# Designing a minibinder against a cupin domain-containing protein

Target, a cupin domain-containing protein: MNVIDLLDTARAIPSRGGDRPATAIAIDTPDVRVVLFRLAPGQQVPPHTSPSTVVLNVLAGQGWVVGAEGERSCRAGEVIAYAPEERHGMHAGDRELIIAATIAPRPGRVAEVAA

Starting binder: MYKTINELYELSAEELAKYLKENISYFSFLYRVLYLVEKNGGDGSLYYYAVKELFANNPDVSEEDKAFIFGLEFENPDLLDKFIEAYKIIKKEQ

Backbone model:
Amino acid sequence: MNVIDLLDTARAIPSRGGDRPATAIAIDTPDVRVVLFRLAPGQQVPPHTSPSTVVLNVLAGQGWVVGAEGERSCRAGEVIAYAPEERHGMHAGDRELIIAATIAPRPGRVAEVAA
Amino acid sequence: MYKTINELYELSAEELAKYLKENISYFSFLYRVLYLVEKNGGDGSLYYYAVKELFANNPDVSEEDKAFIFGLEFENPDLLDKFIEAYKIIKKEQ
């Protein structure tokens, strides 16, 4: 069992300076990766894709995520799921946005020898 | 015939260096980013700034290239580190 306080962990990530979001891998197992994102006002994680399912949990604040017709607003308490190869990303507006991204299956480690 | 993210993870840094050299046209923008990172000391923390500089100077970069490049940084930083190492191998051979 591994217990992590995601908000405390996200808030402790060192600032990278400039406009790059603070990021850290919080969980990295053979089956799943969890990446924390802390976006200061105006920062973004530009649209990108994954071979895996990506589930975003909005932990604090409000902002925008990639949606079907451009961008969709998001707020703390929401969950957004993206299919494999579906474009996803986020940006903060006037306030800090904290998101945990769960990536499953974990890229690169899922291909362990099948029984 | 290009390798997926999962297939790229399976390569060693040496195998990835060979794959990059064989597919430079496909990886042309990434190769330029890796060149700038290596030219400036080869530290992965330089990647984000190299990407931003090149996007500012190359507004015609495809959305597919942008998506791949940002996916390395934000989801697959370990694979990105392997690309940086692969580029150092390429440079050493020249």

Every structure and every effect on binding described here comes from computation, not from experiment.

## 1. K66R and E75F

Problem: What do K66R and E75F do in the binder's fourth helix?

Solution: They are predicted to be highly damaging relative to the starting design, our first reference. Glu75 hydrogen-bonds to target His48, Ser50 and His88. Phenylalanine packs into the same pocket but cannot make those bonds, which probably explains the loss, since neither residue at position 66 makes lasting contact.

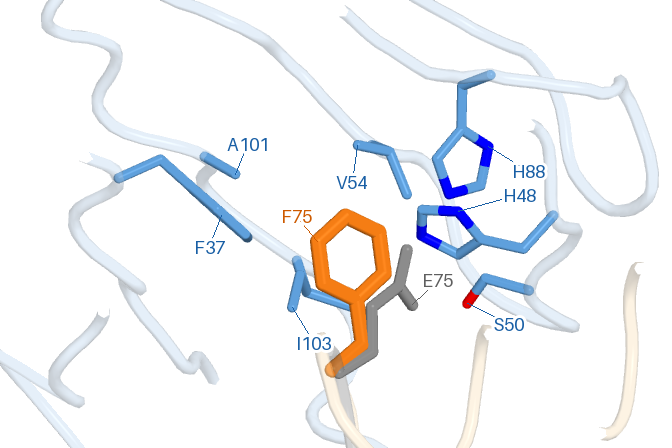
E75F near target His48, Ser50 and His88, with the old side chain gray, the new one orange and target residues blue. Each close-up shows one of several predicted models, with close polar atoms joined by dashes; the description keeps to bonds found in a majority of the models.

## 2. D78N

Problem: Does removing a charge from helix 5 with D78N matter?

Solution: The change is predicted to be severely damaging. Asp78 forms salt bridges with target Arg33 and Arg106, whereas Asn78 finds no stable partner and the binder docks differently. Attraction to the arginines apparently outweighs repulsion from nearby target Asp28.

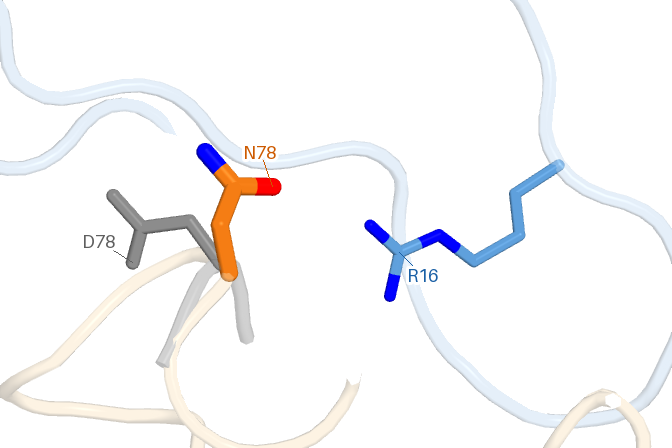
D78N with target Arg16, the old binder overlaid on the new pose.

## 3. G71N

Problem: What happens when G71N adds a side chain to helix 4?

Solution: This mutant is predicted to be damaging. Gly71 only grazes target His48, while Asn71 hydrogen-bonds to the backbone of target Thr49. Other contacts come and go, without clearly explaining the result.

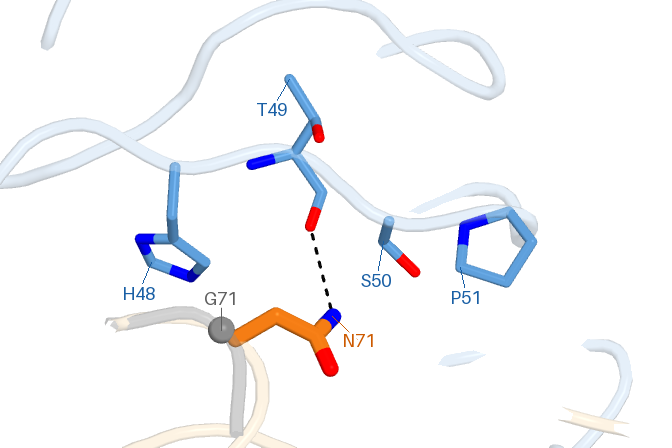
G71N beside target His48, Thr49, Ser50 and Pro51.

## 4. N6L and Y9M

Problem: How does helix 1 respond to N6L and Y9M?

Solution: The pair is predicted to be very damaging. In the reference, Asn6 hydrogen-bonds to the backbone of target Gly108, and Tyr9 bonds to target Arg33 while resting against Pro107 and Gly108. The mutant cannot be placed reliably, perhaps because both replacements lack the polar groups for those bonds.

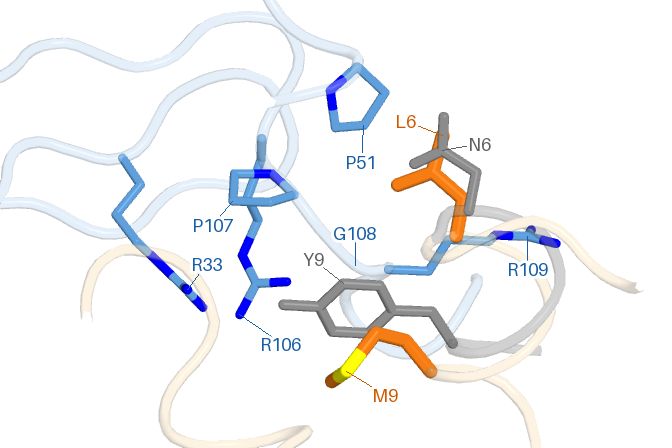
N6L and Y9M with target Arg33, Pro107 and Gly108.

## 5. E10Q and A67D

Problem: What follows from E10Q in helix 1 with A67D in helix 4?

Solution: Together they are predicted to be advantageous, and the mutant becomes the reference. Unlike the unengaged Glu10, Gln10 forms a hydrogen bond with the backbone of target Gly108. Asp67 keeps alanine's contact with target His48, reaches Thr49 and forms a salt bridge with Arg87. Either change could supply the gain.

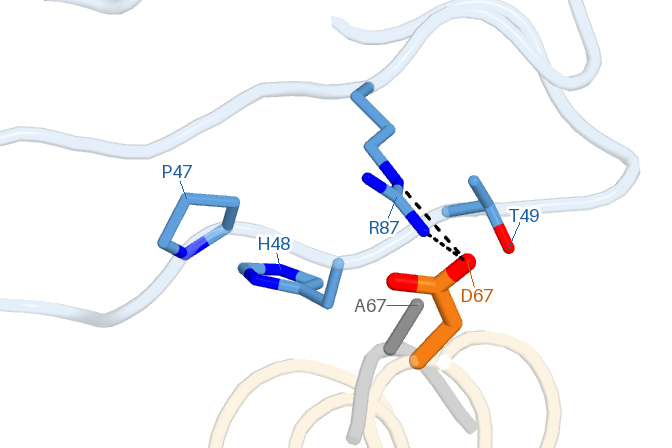
A67D among target His48, Thr49 and Arg87.

## 6. K52L and E63N

Problem: How do K52L in helix 3 and E63N in helix 4 fare?

Solution: They are predicted to be damaging. Leucine cannot keep the salt bridge from Lys52 to target Asp19. That seems the likelier cause, as position 63 only brushes target Arg87 before and after.

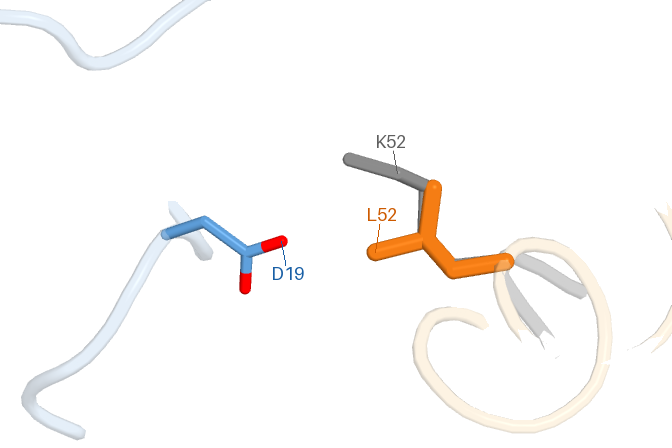
K52L beside target Asp19.

## 7. K52I and G71Y

Problem: What if K52I accompanies G71Y?

Solution: This combination is predicted to be strongly damaging. The bridge to target Asp19 disappears again. Tyr71 lies against target Pro51, but binder Asn6 and Gln10 lose their bonds to target Gly108. A ring in place of glycine may displace helix 1, though its separate cost is unknown.

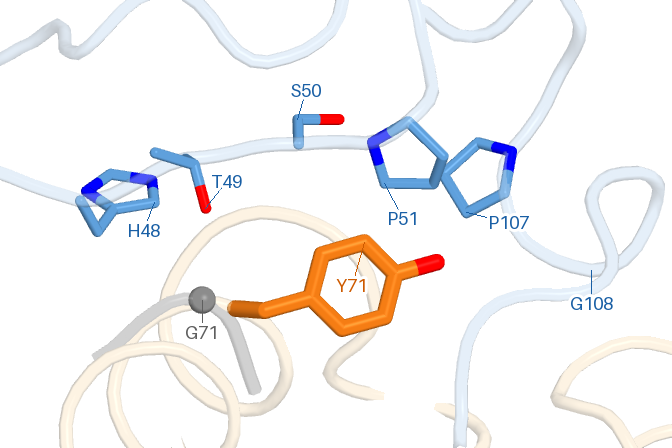
G71Y with target His48, Pro51, Pro107 and Gly108.

## 8. E63Q and N76M

Problem: What comes of E63Q together with the loop change N76M?

Solution: The mutant is predicted to be advantageous, and both changes enter the reference. Gln63 packs against target Arg87, which Glu63 hardly reaches. Met76, like asparagine, contacts target Pro107, and its nonpolar chain may suit that ring better. Binder Glu73 also settles against target Arg20. The credit cannot be divided between the changes.

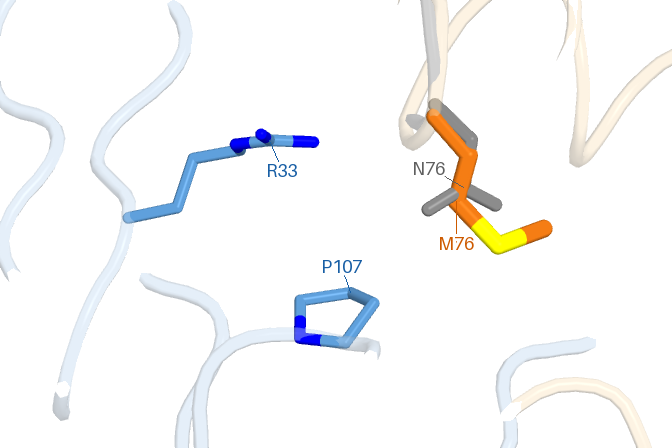
N76M near target Arg33 and Pro107.

## 9. F70W

Problem: What does a larger aromatic ring, F70W, do in helix 4?

Solution: It is predicted to be advantageous and is carried forward. Phe70 contacts target Pro46 and His48, while Trp70 keeps only Pro46. Elsewhere, binder Tyr48 gains target Pro21, and binder Glu73 stops packing against target Arg20. The broader ring may cover Pro46 better, but the contacts alone do not settle it.

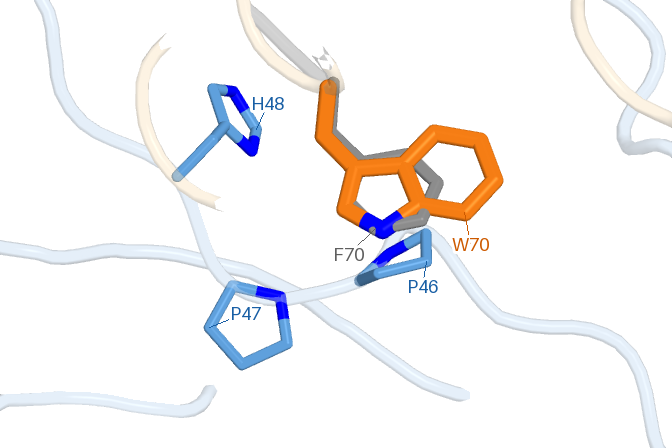
F70W beside target Pro46, Pro47 and His48.

## 10. I5L and Y48N

Problem: How does the design take I5L in helix 1 and Y48N in helix 3?

Solution: These changes are predicted to be damaging. Asn48 still contacts target Asp19 and bonds to the Gln44 backbone, but lacks tyrosine's packing against Arg20 and Pro21. The binder shifts, moving position 5 from target Pro51 to Pro107 and Gly108, and helix 1 loses its bonds to Gly108. New contacts elsewhere apparently fail to compensate.

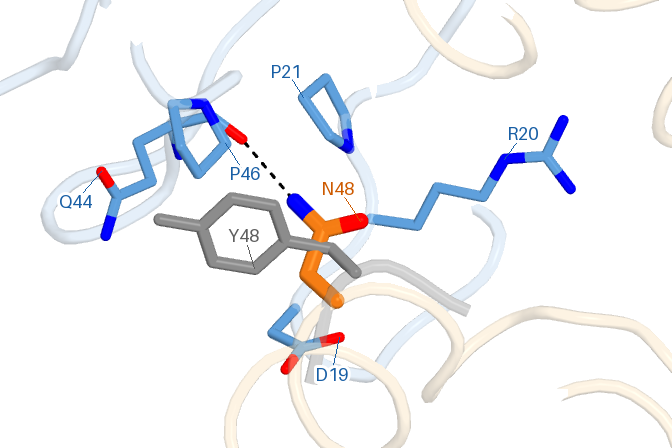
Y48N with target Asp19, Arg20, Pro21 and Gln44, the old binder overlaid on the new pose.

## 11. Y9R and E75R

Problem: What is the effect of two arginines, Y9R and E75R?

Solution: They are predicted to be highly damaging. Arg9 trades tyrosine's packing against target Pro107 and Gly108 for a place near Arg33 and Arg106, where repulsion is likely. Arg75 retains a hydrogen bond to target His48 but loses those to Ser50 and His88. Both changes may contribute.

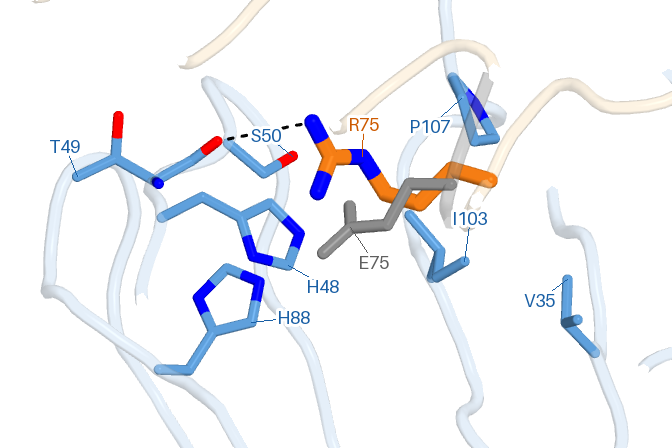
E75R among target His48, Thr49, Ser50 and His88.

## 12. N6K and K52A

Problem: Where do N6K and K52A leave the design?

Solution: This pair is predicted to be severely damaging. Lys6 loses asparagine's bond to target Gly108, and Ala52 cannot bridge to target Asp19. Binder Gln10 and Tyr48 also lose bonds to those residues' backbones, suggesting that two patches loosen at once.

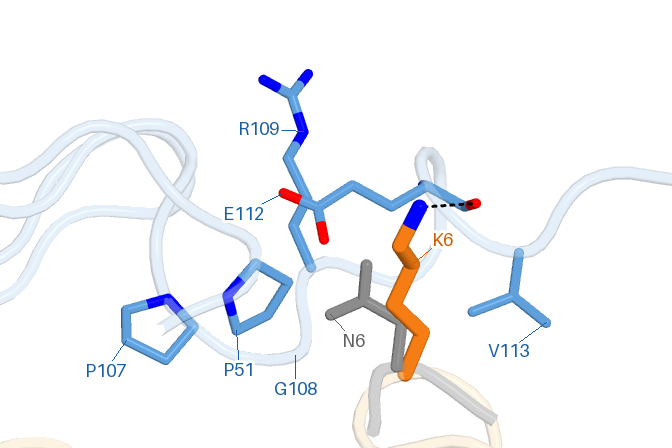
N6K near target Pro51, Gly108 and Arg109.

## 13. S45Y

Problem: What does S45Y do in helix 3?

Solution: It is predicted to be tolerated, with no real gain, so the reference stands. Ser45 scarcely meets target Arg16, whereas Tyr45 lies against Arg16 and Arg20 and bonds to the Gly17 backbone. Binder Tyr48 loses a hydrogen bond to target Asp19, possibly offsetting these additions.

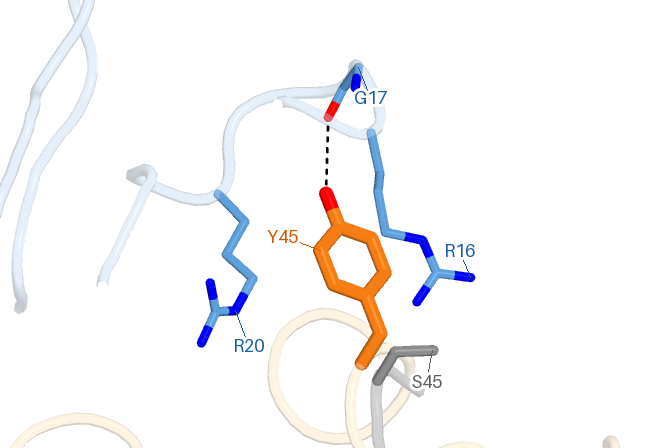
S45Y with target Arg16, Gly17 and Arg20.

## 14. Y48M and W70F

Problem: What results from Y48M with the reversion W70F?

Solution: The mutant is predicted to be damaging. Met48 keeps target Arg20 but gives up tyrosine's contacts with Asp19 and Pro21. Phe70 regains target His48 yet undoes an earlier gain, so methionine cannot take all the blame.

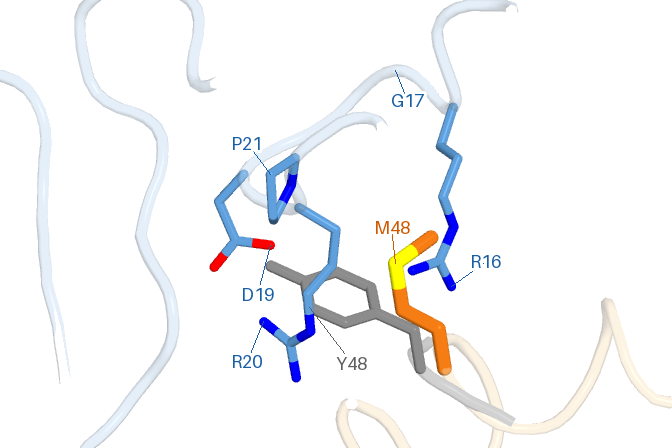
Y48M beside target Asp19, Arg20 and Pro21.

## 15. W70D and P77A

Problem: How do W70D and the helix 5 change P77A behave together?

Solution: They are predicted to be very damaging. In the reference, Trp70 rests on target Pro46 and Pro77 on target Ile25. No dependable binding arrangement emerges for the mutant, plausibly because both changes remove nonpolar surface.

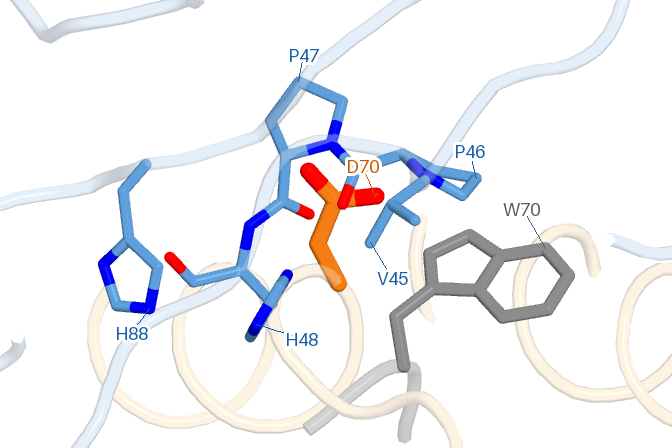
W70D near target Val45, Pro46 and His48, the mutant overlaid on the reference pose.

## 16. S45M

Problem: What does a flexible, nonpolar side chain do in S45M?

Solution: The change is predicted to be tolerated, about level with the reference, and is not kept. Met45 contacts target Arg16 more fully than serine does, but binder Tyr48 loses target Pro21 and its bond to the Asp19 backbone. Again, gains and losses may cancel.

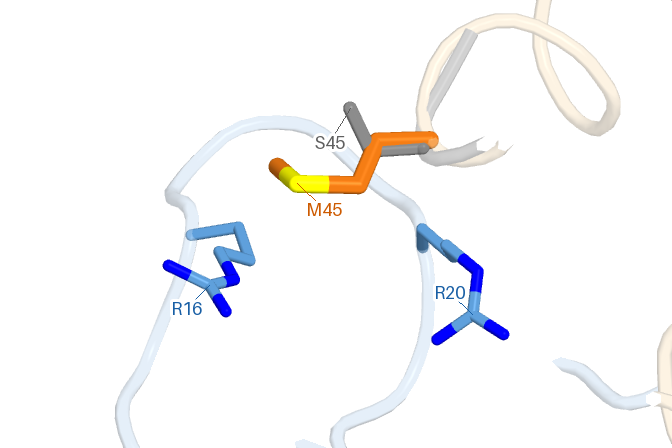
S45M beside target Arg16 and Arg20.

## What this target wants from a binder

Mutant 9 is the best design, carrying E10Q, E63Q, A67D, F70W and N76M. It is predicted to bind far better than the start, with a confidently modelled interface.

Its sequence: MYKTINELYQLSAEELAKYLKENISYFSFLYRVLYLVEKNGGDGSLYYYAVKELFANNPDVSQEDKDFIWGLEFEMPDLLDKFIEAYKIIKKEQ

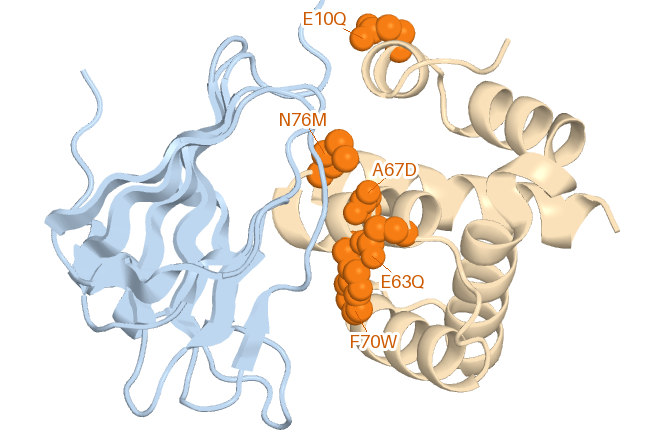
The final complex, with the target pale blue, the binder pale orange and side chains that differ from the start as orange spheres.

The predictions favor acidic residues at specific sites: Glu75 among target His48, Ser50 and His88, and Asp78 beside target Arg33 and Arg106. Asp67 opposite target Arg87 and the basic Lys52 opposite target Asp19 extend the charge pairing. Of these, only Asp78 is tested alone.

They also favor nonpolar surface against the target's prolines: Trp70 on Pro46 and, less certainly, Tyr48 on Pro21 and Tyr9 and Met76 on Pro107. Binder Phe74, never varied, occupies the patch around target Phe37 and Val45. Amides at binder positions 6 and 10 suit the backbone of target Gly108.

The predictions argue against removing these charges or rings, enlarging binder Gly71 or, more tentatively, placing arginine at position 9 near the target's arginines. Extra contacts alone are not enough, as the larger side chains at binder position 45 bring no computed benefit.